# Fitting a minibinder to a helical face of a prophage protein

A surface that mixes hydrocarbon with charge poses a double problem: a partner must cover the nonpolar side chains while leaving the charged ones near water or a suitable counterpart. This site, on a prophage protein from Enterobacteriaceae, was such a surface. Its helices displayed phenylalanine, isoleucine and valine among glutamates and arginines.

Target sequence: MRDDRFNSLKQEFSGVPDDAADALSSISEIMRVAFFFLCTDERRDTGLNILDIAANYADFVTEAVLRKTTDGD

Starting minibinder, 74 residues: PRSRRERRVERIVRELEEMIDELERRGRRSLAALARRIVRIFEDARAEGPLTDGDVAALLRFAAFVERLLERAQ

This is the structural model for those sequences.
Amino acid sequence: MRDDRFNSLKQEFSGVPDDAADALSSISEIMRVAFFFLCTDERRDTGLNILDIAANYADFVTEAVLRKTTDGD
Amino acid sequence: PRSRRERRVERIVRELEEMIDELERRGRRSLAALARRIVRIFEDARAEGPLTDGDVAALLRFAAFVERLLERAQ
């Protein structure tokens, strides 16, 4: 089950930086853009869609980092 | 005739697309694709309603972010 979720995230974010520092910086900026849109009722769906991208990216990076450090593999 | 806000948004989007294309040329294909998804989300939204000053602010912030990504790429 967790492997299926990670494979789905990997398909979405394949090749996007998964090192914590670059990823967190990018996630933070994407969230700030989403927040700007969410401040306006006309752009609620726009902001939510962009925020979803940031959340899925954060999930991908979290799983990628945990697999590197915890499983040792 | 298009409004001043509409002309400004078009200019920002063109600059964004040029920077994203350059990210791709510098080998950052996936990052460029991510940025394109966000631009497309906005373009779909603007087709459904009038532009706001908040739209301009959001796009300017996103353009500044993409510019920083480009500066760090190679």

All structures and effects on binding came from a predictive model, with nothing measured at the bench. In each round, a script made two changes to the parent sequence, the best binder up to that point.

## Round 1: L34V and F65L

Binder L34, in helix 2, lay against target Y57, while F65, in helix 3, covered target S26 and E29. The changes were predicted to diminish binding and were dropped. V34 met target F13 instead, and L65 reached only E29. The smaller side chains probably covered the surface less fully.

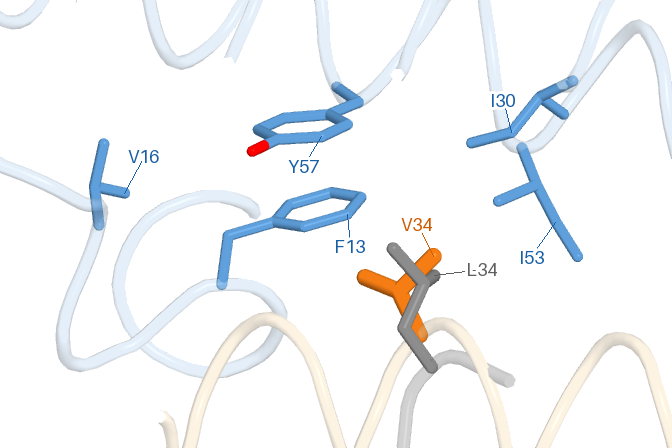
L34V, with the old side chain in gray, the new in orange, and target residues including F13, I53 and Y57 in blue. In every panel, a dashed line is a polar contact in that particular model; the description keeps to bonds found in a majority of the models.

## Round 2: A45P and F65W

Binder A45, in helix 2, touched target R43 and T46 and hydrogen-bonded to R43 through its backbone. F65 rested on target S26 and E29. The calculation strongly disfavored the pair, which was discarded. The model could not place this binder reliably, but proline may have distorted the helix, or tryptophan may have been too bulky.

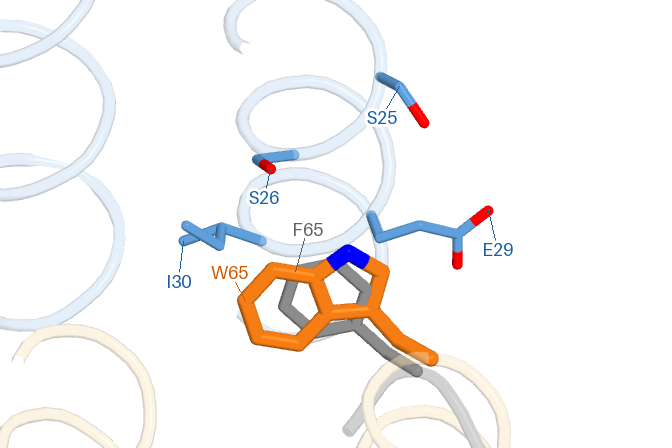
F65W beside target S26, E29 and I30.

## Round 3: A57R and R61Y

In helix 3, binder A57 and R61 both touched target F36. R61 also formed a salt bridge with target E29, while lying against the like-charged target R32. The predicted effect was positive, and both changes entered the parent sequence.

R57 only grazed F36, whereas Y61 hydrogen-bonded to E29 and spread across target E29, R32, V33 and F36. A neutral ring plausibly relieved repulsion while adding coverage, although neither change was tested alone.

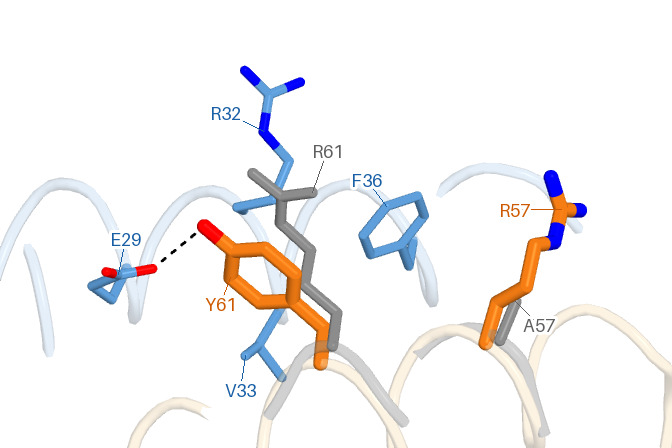
R61Y and A57R with target E29, R32, V33 and F36.

## Round 4: R68D and R72L

Farther along helix 3, binder R68 formed a salt bridge with target E29, and R72 brushed target S25. By the model, the variant was far less likely to bind, and it was set aside. No dependable arrangement emerged. Aspartate may have been repelled by E29, though the leucine could also have contributed.

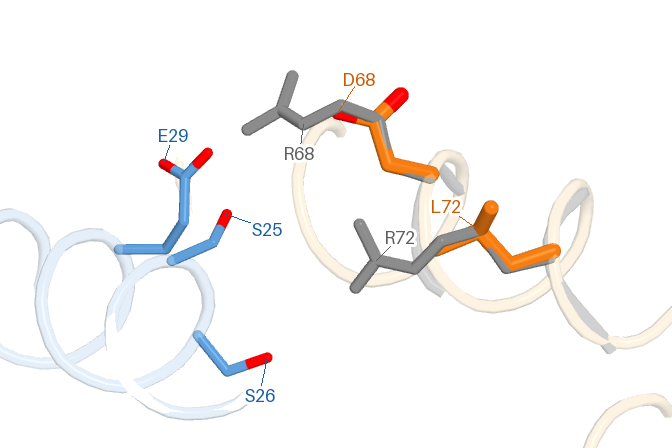
R68D and R72L, overlaid on the parent pose, near target S25, S26 and E29.

## Round 5: F65H and R68Q

Binder F65 lay across target S26, E29 and I30, with R68 pairing with the charge of E29. These changes were predicted to diminish binding sharply and were not kept. H65 retained only E29, which Q68 scarcely reached, while binder T52 gained contact with target E42. Reduced nonpolar coverage was a likely cause, perhaps compounded by the lost charge.

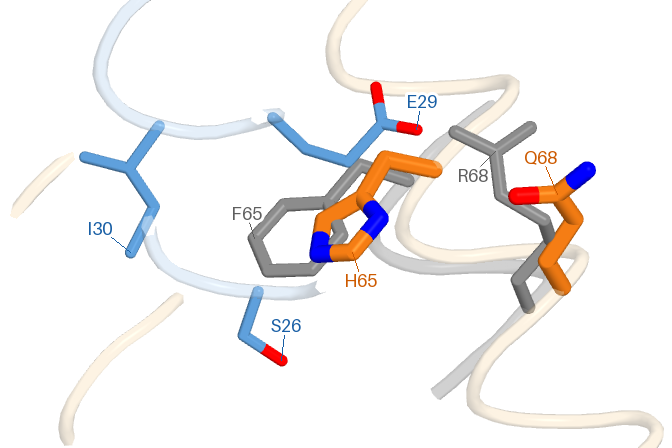
F65H and R68Q with target S26, E29 and I30.

## Round 6: D55A and Y61R

Binder D55, in helix 3, held target R43 in a salt bridge, and Y61 spanned target E29, R32, V33 and F36. The predicted effect was strongly negative, so the parent sequence stood. The resulting complex was too uncertain to interpret, but removing a charge pair while returning arginine to the vicinity of R32 could have imposed two electrostatic costs.

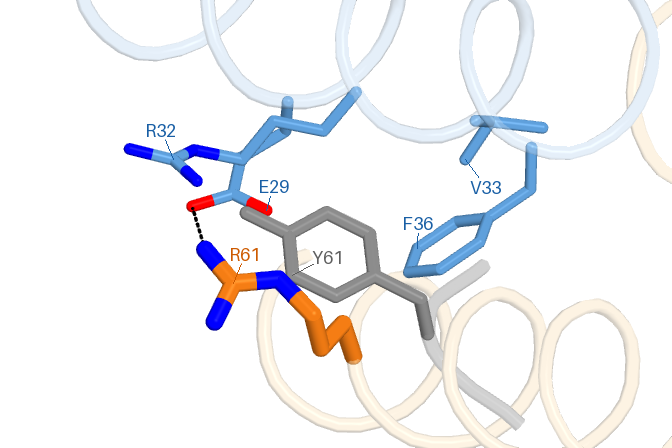
Y61R among target E29, R32, V33 and F36.

## Round 7: F42L and A58S

Binder F42 and A58 converged on target F37 from helices 2 and 3, with A58 also touching target F36. The variant was heavily disfavored by the calculation and was dropped. Its placement remained unresolved. Losing a ring and adding a hydroxyl may both have suited this aromatic patch poorly.

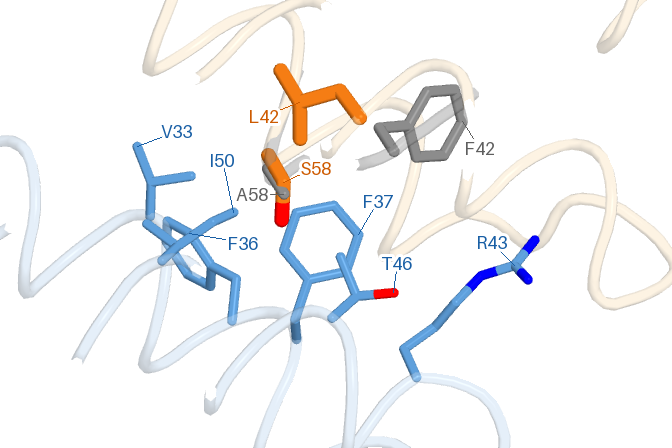
A58S and F42L with target residues including V33, F36 and F37.

## Round 8: A33R and V39L

Neither A33 nor V39, both in binder helix 2, had a consistent contact with the target. The pair was predicted to boost binding and was carried forward. R33 skimmed target Q11, E12 and S14, while L39 still had no regular partner. Such faint contacts did not explain the gain, though attraction to E12 or a steadier helix was possible.

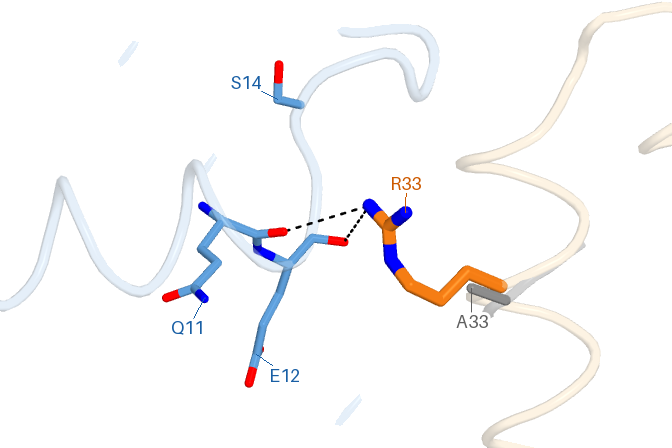
A33R near target Q11, E12 and S14.

## Round 9: S30G and G54I

Binder S30, in helix 2, hydrogen-bonded to the backbone of target S14 and touched G15 and V16 in the same loop. G54, in helix 3, hardly reached target T40. By the model, this variant was more likely to bind, and it became the parent sequence.

G30 made only glancing contact with the loop, but binder R33 now bonded to the S14 backbone, and L34 gained target F13. I54 settled against T40, while binder D55 kept its salt bridge to target R43 with less packing. Glycine may have made room for its neighbors as isoleucine extended the interface.

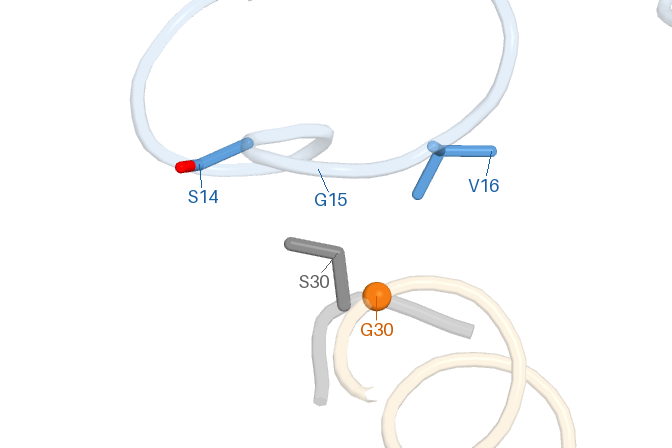
S30G beside target S14, G15 and V16.

## Round 10: I41L and D55E

Binder I41, in helix 2, sat among target T46, N49 and I50, and D55 paired with target R43. The predicted effect was large and negative, and neither change was retained.

L41 lost T46, while E55 kept the salt bridge and reached target F37. Other contacts shifted too: binder I38 left target I50, and F42 gained target V33. Altered branching and length apparently disturbed the fit despite conserving the chemistry.

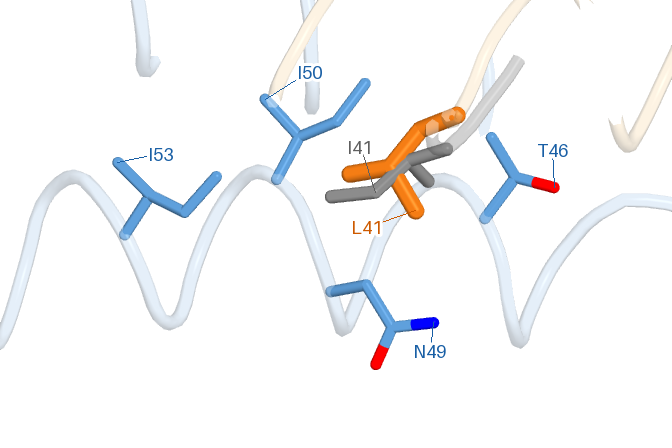
I41L with target T46, N49, I50 and I53.

## Round 11: L34V and Y61R

Binder L34 contacted target F13, I53 and Y57, while Y61 hydrogen-bonded to target E29 and covered R32, V33 and F36. The calculation disfavored the changes, leaving the parent sequence in place. V34 kept only F13, and R61 regained the E29 salt bridge at the price of approaching R32. Lost packing and repulsion probably outweighed the ion pair.

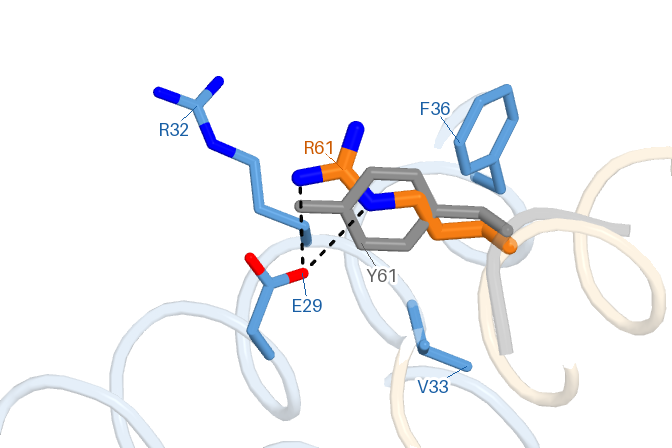
Y61R beside target E29, R32, V33 and F36.

## Round 12: G30Y and L34A

Binder G30 lay lightly against target S14, G15 and V16, and L34 nestled among target F13, I53 and Y57. The model judged the variant much less likely to bind, and it was discarded. It yielded no trustworthy geometry. Tyrosine might have crowded the loop, while alanine might have left the nonpolar cluster uncovered.

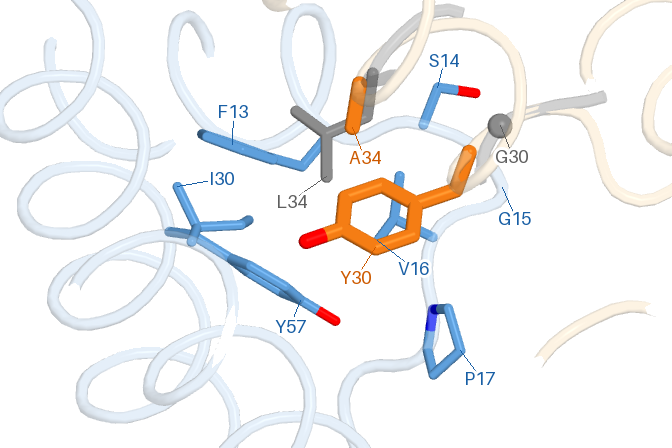
G30Y and L34A, overlaid on the parent pose, near target F13, S14, G15, V16 and Y57.

## Round 13: L51I and R57Q

Binder L51, in a loop, grazed target R43, and R57 leaned on target F36. The predicted effect was about neutral, so the parent sequence stayed. I51 and Q57 made the same contacts as their predecessors, although binder A45 lost target T46. Contact with F36 seemed not to require a charge at binder position 57.

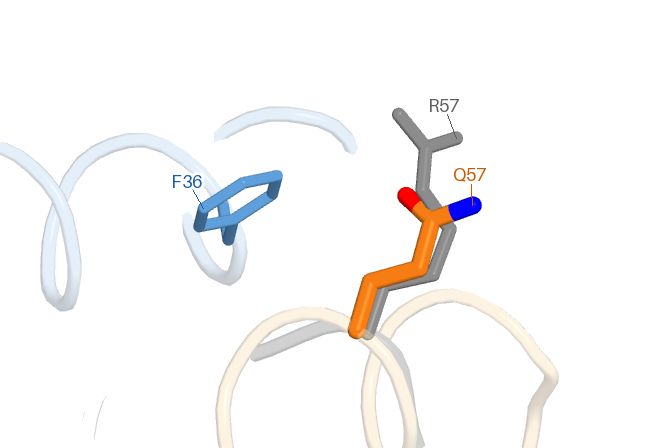
R57Q next to target F36.

## Round 14: R46K and R68K

Binder R46, in helix 2, brushed target R43, while R68 formed its salt bridge with target E29. Predicted binding was essentially unchanged, and the lysines were not adopted. Each touched its partner only faintly, and binder P50 lost its backbone hydrogen bond to R43. The E29 salt bridge thus appeared dispensable, at least with a positive charge still nearby.

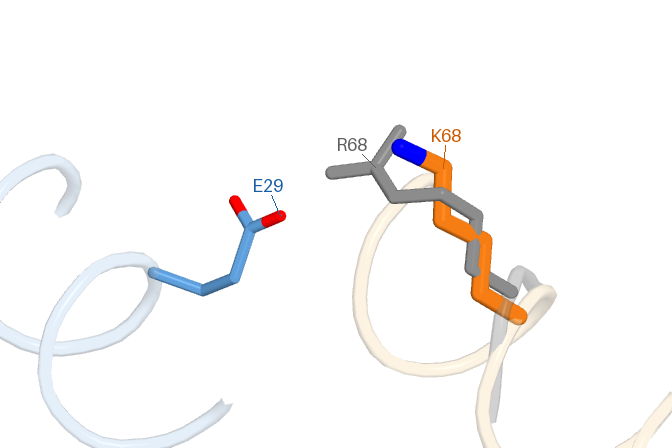
R68K next to target E29.

## Round 15: R33K and Y61K

Binder R33 hydrogen-bonded to the backbone of target E12 and S14, as Y61 did to target E29. The pair was predicted to diminish binding and was dropped. Neither lysine preserved those bonds, although K61 still touched target R32, V33 and F36. Binder L34 also lost target F13 and Y57. Looser anchoring of helix 2 and a cation near R32 were plausible causes.

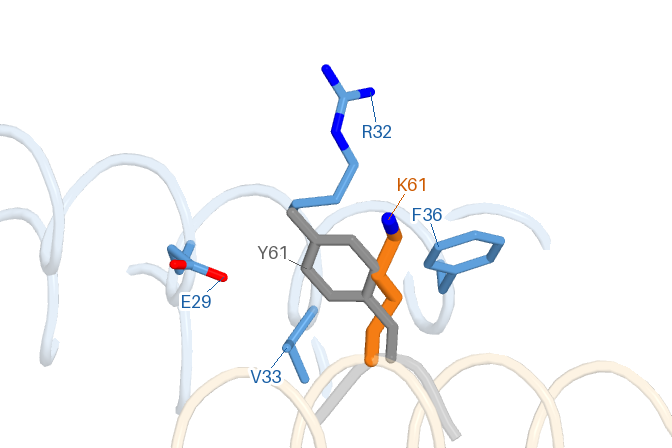
Y61K with target E29, R32, V33 and F36.

## Round 16: R57Y and Y61E

Binder R57 rested on target F36, and Y61 covered target E29, R32, V33 and F36. The calculation showed no clear preference, so the parent sequence was retained.

The new tyrosine kept F36. E61 approached the like-charged E29 but formed a salt bridge with R32 and still touched V33 and F36. Elsewhere, binder R33 lost its bond to target E12, and L34 lost target F13. Gains and losses may have cancelled.

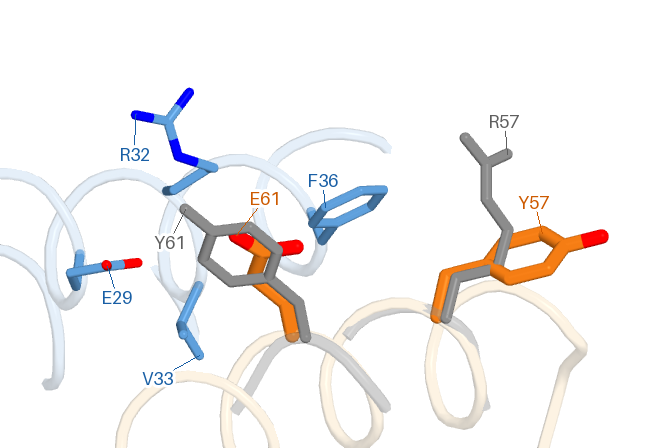
Y61E and R57Y with target E29, R32, V33 and F36.

## The design carrying S30G, A33R, V39L, G54I, A57R and R61Y

The best design combined the changes from rounds 3, 8 and 9. By the model, it was far more likely to bind than the starting sequence, and its interface was predicted with confidence.

Final sequence: PRSRRERRVERIVRELEEMIDELERRGRRGLARLARRILRIFEDARAEGPLTDIDVRALLYFAAFVERLLERAQ

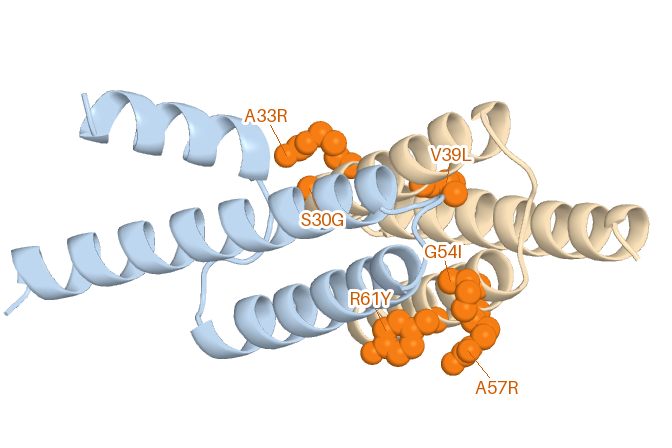
The whole final complex, with the target in pale blue, the binder in pale orange and side chains that differ from the start as orange spheres.

## What the target asked of a binder

Because changes came in pairs, preferences at single positions remained inferences. The predictions favored a closely fitted nonpolar core: binder L34 against target F13, I53 and Y57, binder I38 and I41 around target I50, binder F42 and A58 on target F37, and binder F62 and F65 over target V33 and I30, respectively.

Around that core, they favored binder arginine at 33 to reach the target backbone, aspartate at 55 facing target R43, and glycine at 30 together with isoleucine at 54. Binder position 61 suited tyrosine and tolerated glutamate, 57 accepted several long side chains, and 68 accepted arginine or lysine.

The calculation disfavored binders with a cation at 61 beside target R32, aspartate or glutamine at 68, a smaller residue at 34, or leucine, histidine or tryptophan at 65. It also weighed against variants carrying bulk at 30, proline at 45, or even conservative replacements at 41 and 55 or at 42 and 58.